User: The target is the type I restriction modification DNA specificity domain-containing protein from Methanobacteriaceae, possibly just one domain of it.

Target sequence: MFSDEFKRFTLNELFISKKGKGLSKDKIQEDGENKCILYGELYTTYSQIISTIKSRTNIFEGVLSNKMDILMPCSTTTTGKDLATASVLLKENVLLGGDITILRKKKDILDEIYFAYYLSFCLNKTLTSLAQGSTIIHLYWNHIKNIEVLIPSKEEQIQIAKIIKLLDDKIEQSSLQINNLKDYKKGLLQKMFV

Starting nanobody, numbered sequentially along the chain: EVQLVESGGGLVQPGGSLRLSCTASGMISYIELMGWYRQAPGNQRELAATINDDGTTKYADSVKGRFTISRDKNTVYLQMNSLKPEDTAVYYCHLAYQNEDDRLEEYWGQGTQVTVSS

The predicted pose of the binder on its target:
């Protein structure tokens, strides 16, 4: 029975907020020494859990991640729905570029993996409605810090996150199998034609 | 501070062509996207064309096939062919850029009049 373990908080009560800094897109280098994340990658490249970092740079100074930081994009040239997402970063010492909100938990009652899913899916419409702008769009900490959330016990958070993670892994495995079958079919068809 | 220098507008007959240009300068760390929006009298400003940093373009349906956007570094060009009276508008250069703190900001040009009439 879990009903007496739900507690109400604002995001500002649960998290310390920091901002990423630096790292214009032209500083990205495939062979760079340092791992980095740019704000646009949070809605184009990554989903709710980031374990492998795609981008690199030879910039050495900036804001570095802690393990289990929750990252949210602040800006886009597309739509406010793109900003209504959050990712938990499993790696420390990753350079975090400008227009990234970084959430670090104040209280040990949170599971960061659970909360990345919660922000992305349960608060999606709320976050989208708070995004500001028309031609370019912003969503900053000050827009979201007073959102009230209900959180279950940490144990329930962990169990929910584990289940969702297993489903995501299965979806990814199935997608790879589909792609492999498509490549095999393409290869056979190419051998059948001139 | 950021500046946009626009040129290339004017009066042209239906079926004619014009080429707009817009050059961005100032405290710009990186240009994410450049383009043109247009505003006819009594209407809201609407998209005409954009080009992002990887060269991907987007066009309003009303101009697709007639307008071509291209970019060379900090300068964006709009080639407008087969112009129609309904293309008459003020064309505003739009810049979405990372400022010196690497935050996304936008800047608008003063506008360039394009008039298509006989």
């Amino acid at each position: 029975m879990f009903s007496d373990e739900f507690k109400r908080f604002t995001l500002n009560e649960l998290f310390i907020s920091k901002k990423g800094k630096g790292l214009s897109k032209d500083k990205i280098q495939e062979d760079g020494e340092n791992k980095c994340i740019l704000y646009g990658e949070l809605y184009t490249t990554y989903s709710q859990i980031i374990s492998t970092i795609k981008s690199r740079t030879n910039i050495f100074e900036g804001v570095l991640s802690n393990k289990m930081d929750i990252l949210m994009p602040c800006s886009t040239t597309t739509t406010g729905k793109d900003l209504a997402t959050a990712s938990v970063l499993l790696k420390e010492n990753v350079l975090l570029g400008g227009d990234i909100t970084i959430l670090r938990k104040k209280k040990d009652i949170l599971d960061e993996i659970y909360f990345a899913y919660y922000l992305s899916f349960c608060l999606n419409k709320t976050l989208t409605s708070l995004a500001q702008g028309s031609t370019i769009i912003h969503l900053y900490w000050n827009h979201i810090k007073n959102i009230e959330v209900l959180i279950p016990s940490k144990e329930e958070q962990i169990q929910i996150a584990k289940i969702i993670k297993l489903l995501d892994d299965k979806i990814e495995q199935s997608s790879l199998q589909i792609n492999n079958l498509k490549d095999y079919k393409k290869g056979l068809l190419q051998k059948m034609f001139v | 501070e950021v500046q946009l220098v626009e040129s290339g507008g004017g009066l042209v007959q239906p079926g004619g062509s014009l080429r707009l240009s817009c050059t961005a300068s100032g405290m710009i760390s990186y240009i994410e996207l450049m383009g043109w929006y247009r505003q006819a009298p009594g209407n809201q400003r609407e998209l005409a064309a954009t080009i992002n940093d990887d060269g991907t373009t987007k066009y309003a349906d009303s101009v697709k096939g007639r307008f071509t956007i291209s970019r060379d570094k900090n300068t964006v060009y709009l080639q407008m062919n087969s112009l129609k009276p309904e293309d008459t508008a003020v064309y505003y250069c739009h810049l979405a850029y990372q400022n010196e703190d690497d935050r996304l900001e936008e800047y608008w040009g003063q506008g360039t009049q394009v008039t298509v009439s006989s």

All structures and binding effects discussed here are computed predictions, not measurements.

Round one mutates the binder's CDR3 with Q98Y+L104M+E106D. Q98 touches target S24 and hydrogen-bonds to the target K25 backbone, L104 lies against target S75, T76, T77 and I136, and E106 also meets target I136. Should I expect a boost in binding?

Reply: No, expect a steep decline. The variant cannot be placed on the target with confidence, so its contacts are unknown. Three contacting side chains change together, and none can be blamed individually.

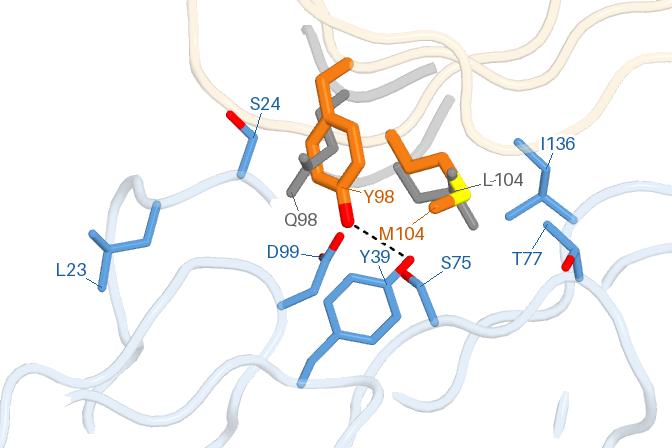
Binder mutations L104M and Q98Y near target S24, Y39, T77 and I136, with old side chains gray, new ones orange and target residues blue. Dashes in these pictures mark polar contacts in a single prediction; the text counts only contacts that most of the models share.

User: Binder Y30, in CDR1, rests against target K25 and D26. Can Y30Q be regarded as beneficial?

Reply: No, it is predicted to be very detrimental. Again no reliable binding arrangement emerges. This is a single mutation, which suggests that the broad aromatic ring gives support that a flexible glutamine cannot.

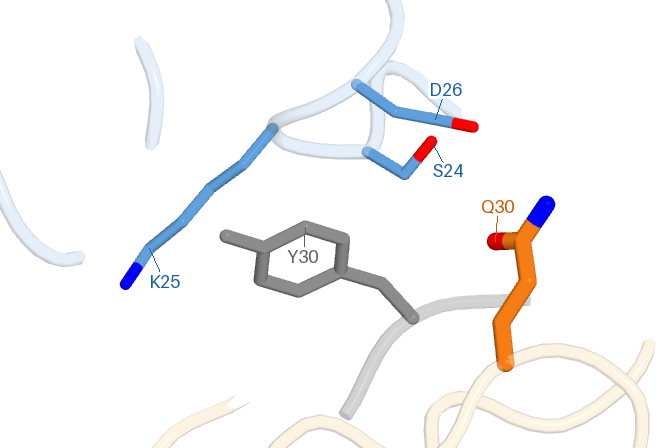
Y30Q with target S24, K25 and D26.

User: Binder R103, in CDR3, contacts target D99 and sits near the like charge of target K19. I need a binder at least as good as the start. Does R103N clear that bar?

Reply: Yes, it is predicted to surpass it, and becomes the working design. N103 keeps the contact with target D99 and hydrogen-bonds to its backbone, while binder D101 gains a backbone hydrogen bond with target G22. In this version of the loop, a short neutral amide may help by easing repulsion and allowing closer backbone pairing.

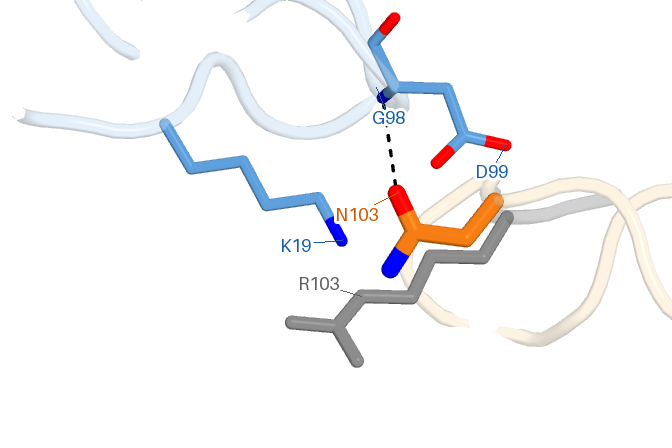
R103N with target K19, G98 and D99.

User: Next is Q98H+D102G+E105S. Binder Q98 meets target S24 and K25, D102 lies along target G22 to S24 and bonds to the target L23 backbone, and E105 only grazes target I136. Is a boost likely?

Reply: Yes, a boost is predicted, and all three carry forward. H98 touches and hydrogen-bonds to target Y39, while binder E32 loses its bond to that tyrosine and binder Y30 gains contact with target S24. G102 and S105 make little contact. Glycine's flexibility or the removal of two negative charges could help, but the contributions cannot be separated.

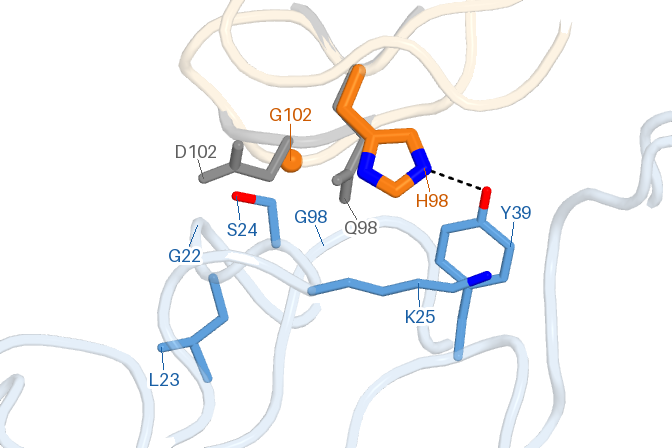
D102G and Q98H with target G22, L23, S24, K25 and Y39.

User: Binder L33, in CDR1, just brushes target T77. Would L33R benefit engagement of the target?

Reply: No, the prediction is that it is detrimental. R33 packs against target T77 and hydrogen-bonds to the backbones of target T77 and T135, so the contacts alone don't explain the decline. Perhaps drawing a long, charged side chain out of water costs more than those bonds return.

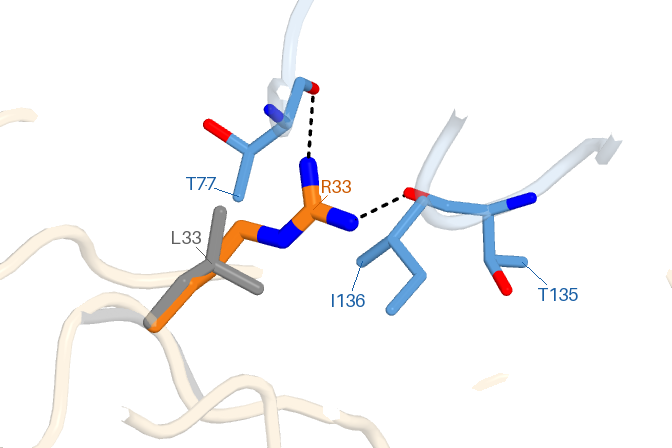
L33R with target T77, T135 and I136.

User: Binder N103 bonds to the target D99 backbone. L104 does so through its own backbone, and its side chain covers target S75 to T77 and I136. Is N103Y+L104I at least as good as the working design?

Reply: No, it is predicted to fall far short. Y103 touches target G98 and D99, but bonds to the target G20 backbone instead. I104 keeps its backbone bond and target I136, yet loses target S75 to T77. Isoleucine branches closer to the backbone and may fit that patch poorly, though the tyrosine could also be responsible.

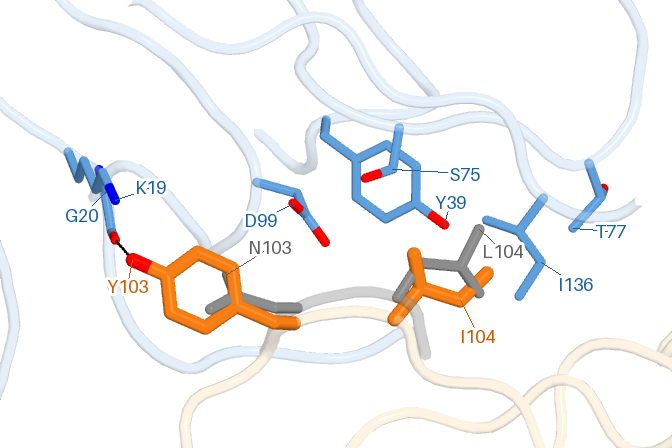
L104I and N103Y with target G20, S75, T77, D99 and I136.

User: Binder L33 and S105 make only glancing contact, with target T77 and I136 respectively. Should I expect L33I+S105N to boost binding?

Reply: No, expect essentially no change, so the working design stays. I33 sits more firmly against target T77, and N105 remains peripheral. Binder E32 exchanges its salt bridge with target K25 for a hydrogen bond to target Y39 and contact with target T77, which may be an even trade.

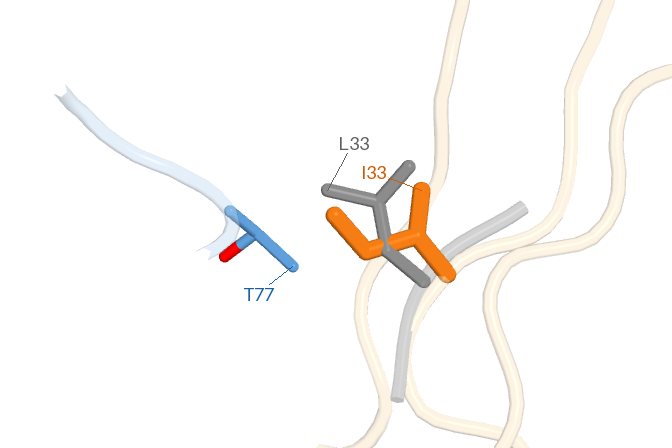
L33I with target T77.

User: Binder D53, in CDR2, forms a salt bridge with target K25. E106 touches target I136 and now hydrogen-bonds to target T135. Can D53R+E106V be regarded as beneficial?

Reply: No, it is highly detrimental in the predictions. R53 finds no stable partner, as might be expected of a positive charge placed near a lysine. V106 still touches target I136, but its side chain cannot hydrogen-bond. Binder H94 picks up a bond to target T135, apparently too little to offset two lost polar interactions.

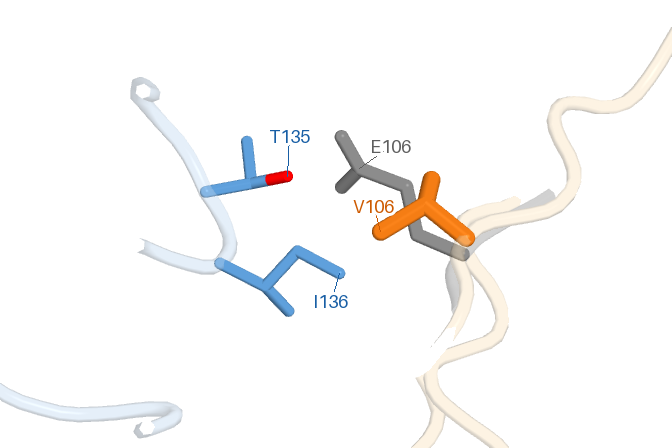
E106V with target T135 and I136.

User: Binder E100, in CDR3, hardly reaches target G22. Does E100S clear the bar set by the working design?

Reply: Yes, it is predicted to match it, though without a gain it is not kept. Serine is just as marginal to target G22, so neither the length nor the charge of glutamate seems important here.

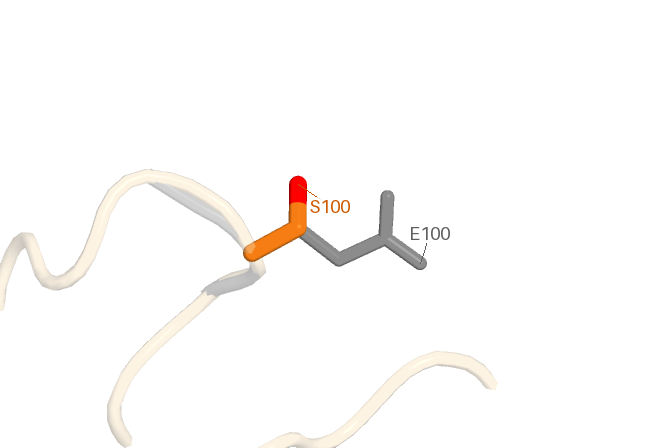
E100S, with no target residue close enough to be drawn.

User: Binder S29, in CDR1, skims target S24 and D26, while G102 lightly touches target G22, L23, Y39, G98 and D99. Should S29Y+G102N improve binding?

Reply: No, expect a large decline. Y29 has no lasting contact with the target. N102 packs against target G22 and L23 and bonds to the latter's backbone, much as the original aspartate did, so lost contacts hardly explain the result. The loop may prefer glycine's freedom, or the bulky tyrosine may disturb CDR1.

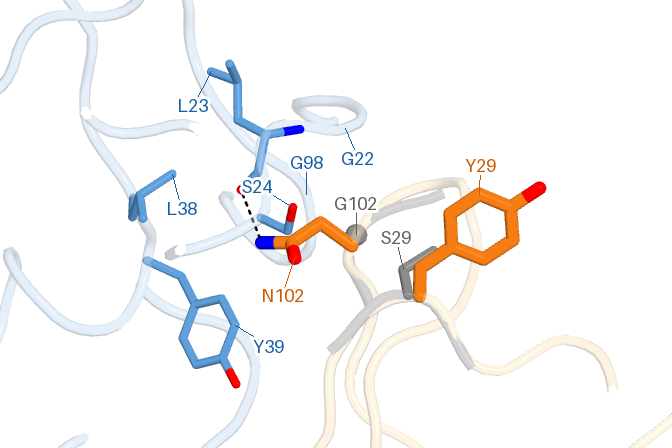
G102N and S29Y with target G22, L23, S24 and Y39.

User: What about S29T+L104I+S105R? Binder S29 and S105 sit at the fringes, while L104 covers target S75 to T77 and I136. Is that beneficial?

Reply: No, it is predicted to do considerable harm. T29 and R105 stay at the fringes. I104 keeps target S75 and I136 but exchanges target T76 and T77 for Y39, and binder H98 loses its hold on that tyrosine. Suspicion again falls on the isoleucine, although it is not isolated.

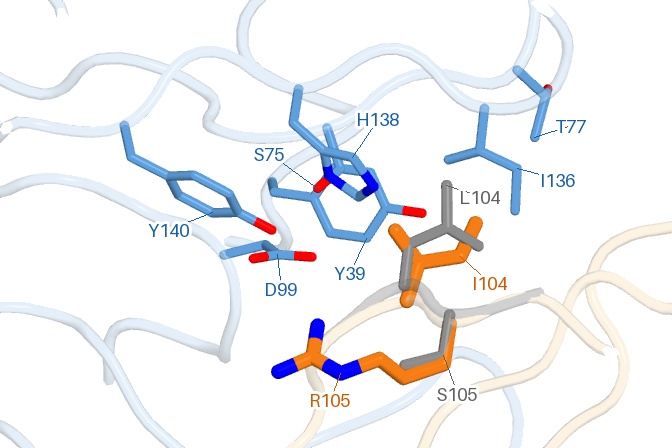
L104I and S105R with target Y39, S75, T77, I136 and Y140.

User: D53G+L104F changes the binder's salt-bridge partner for target K25 and the leucine on the target S75 to T77 patch. Does it at least equal the working design?

Reply: No, it falls well short in the predictions. Glycine cannot form the salt bridge. F104 keeps most of leucine's contacts but trades target T76 for Y39, and binder framework residue Y37 loses contact with target T135. The missing charge pair, the larger ring or both could be at fault.

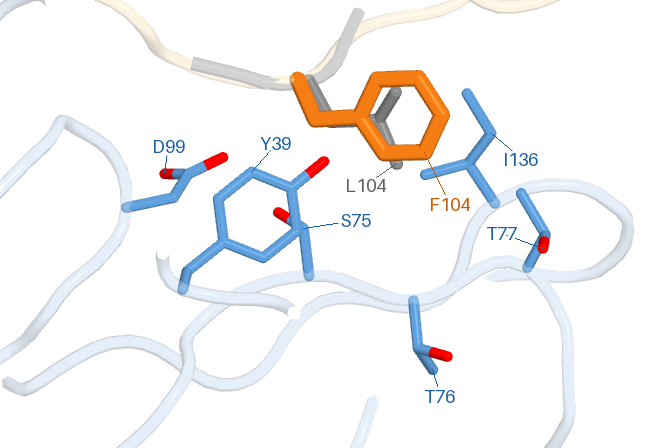
L104F with target Y39, S75, T76, T77 and I136.

User: Binder H98 touches and hydrogen-bonds to target Y39, and S105 grazes target I136. Should I expect a boost from H98Q+S105K?

Reply: Yes, a boost is likely, and this becomes the working design. The restored Q98 bonds to both target Y39 and the target K25 backbone, plausibly because its amide can donate and accept hydrogen bonds at once. Binder E32 gives up its salt bridge to bond with target Y39, and joins binder L33 against target T77. K105 makes little contact, but a contribution from its charge cannot be excluded.

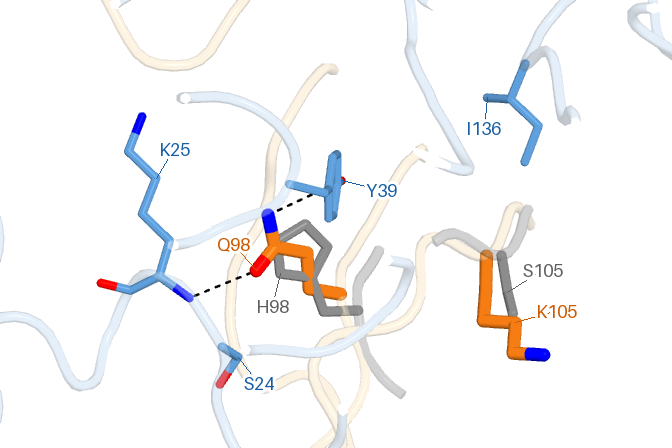
H98Q and S105K with target S24, K25, Y39 and I136.

User: Binder L104 still covers target S75 to T77 and I136, and E106 bonds to target T135 while touching target I136. Would L104I+E106H be beneficial?

Reply: No, it is predicted to be strongly detrimental. I104 touches target Y39 and S75 but loses target T76, T77 and I136, and H106 misses the bond to target T135. Binder Q98 and D101 also lose hydrogen bonds, suggesting that the change unsettles much of CDR3.

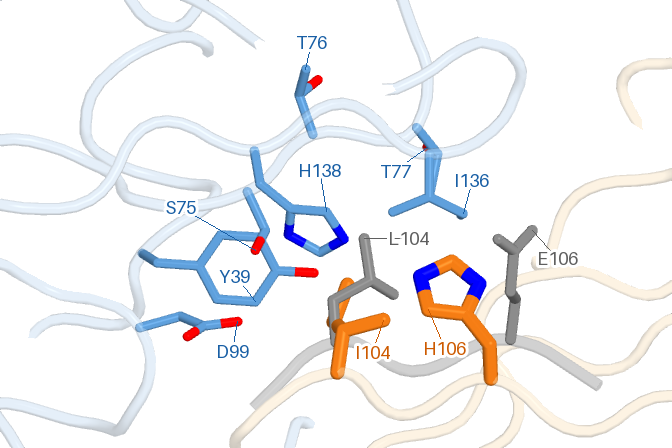
L104I and E106H with target Y39, S75, T76, T77 and I136.

User: In CDR3, binder A96 is barely in reach of target T77 and I136. D101 touches target K21 and hydrogen-bonds to the backbones of target G22, L23 and G98. Does A96V+D101S clear the bar?

Reply: No, it is expected to fall short. V96 packs against target I136, but S101 keeps only a backbone bond to target G22, and binder E32 and Q98 both lose their bonds to target Y39. Aspartate may help shape the loop, or valine may nudge it out of position.

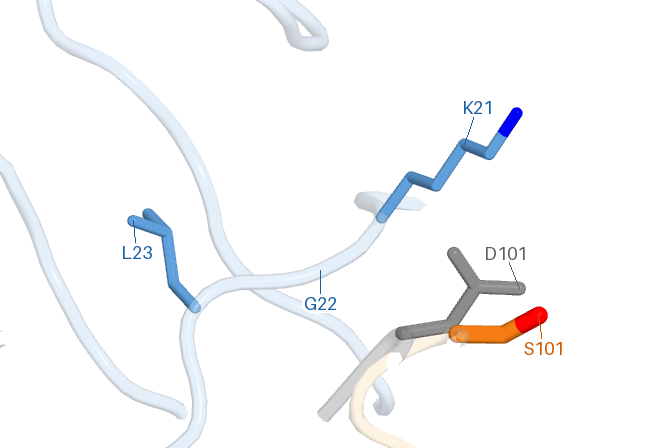
D101S with target K21, G22 and L23.

User: Binder D53 pairs with target K25, and E106 bonds to target T135. Is D53L+E106S likely to boost binding?

Reply: No, expect a decline. L53 makes no steady contact, and S106 touches target I136 without bonding to target T135, perhaps because it is too short. The bonds from binder E32 and Q98 to target Y39 also disappear. Both acidic residues look useful, but their effects are not separated.

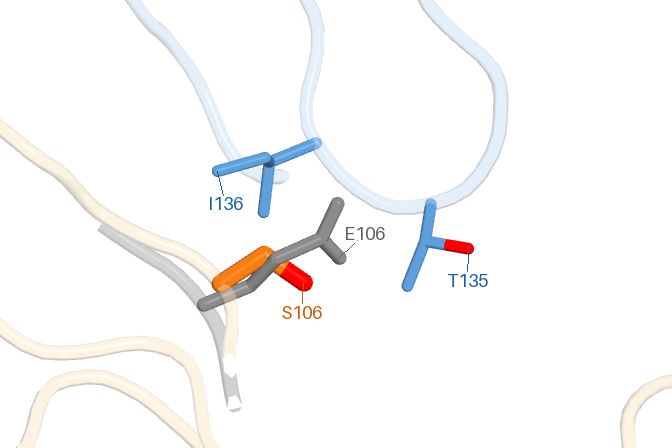
E106S with target T135 and I136.

User: Binder N103 touches target D99 and bonds to its backbone. Can N103R be regarded as beneficial?

Reply: No, it is predicted to be inconsequential, so N103 stays. Arginine again sits near target K19, and binder D101 loses some contacts, but R103 now forms a salt bridge with target D99 that may compensate. Asparagine's earlier advantage seems to depend on the surrounding loop.

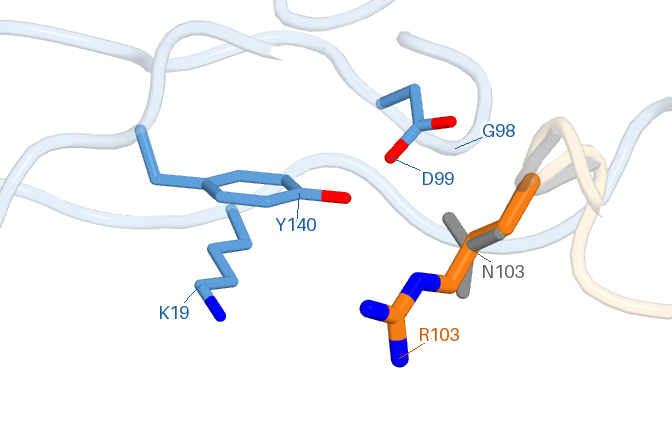
N103R with target K19, G98, D99 and Y140.

User: Which design is best overall, and what does this target want from a binder?

Reply: The best is the working design from round thirteen, which differs from the start by D102G+R103N+E105K. Its interface is modelled with confidence, and its predicted binding is far better.

Final sequence: EVQLVESGGGLVQPGGSLRLSCTASGMISYIELMGWYRQAPGNQRELAATINDDGTTKYADSVKGRFTISRDKNTVYLQMNSLKPEDTAVYYCHLAYQNEDGNLKEYWGQGTQVTVSS

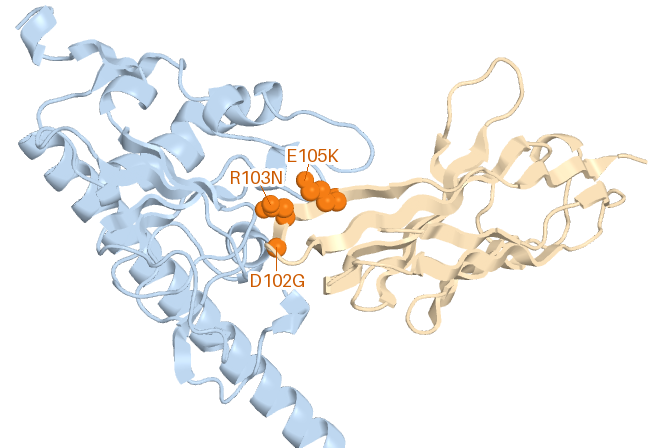
The whole final complex, with the target pale blue, the binder pale orange and side chains that differ from the start as orange spheres.

The predictions favor an aromatic ring at binder position 30 against target K25 and D26, and an acid at 53 to pair with target K25. In CDR3, they favor glutamine at 98 to link target K25 and Y39, aspartate at 101 along the target G22 to L23 backbone, leucine at 104 on target S75 to T77 and I136, and glutamate at 106 to reach target T135. Binder E32 and L33 add contact with target T77, and framework Y37 and W108 rest on target T135.

Glycine at binder position 102 and lysine at 105 belong to the favored combination, while 103 accepts asparagine or arginine beside target D99, and 100 tolerates serine. The clearest things to avoid are glutamine at 30 and arginine at 33. Every variant replacing binder D53, L104 or E106 is also predicted to bind worse, although each carries other mutations. Extra contacts alone are a poor guide, so preserve the leucine's fit and the polar pairings around it.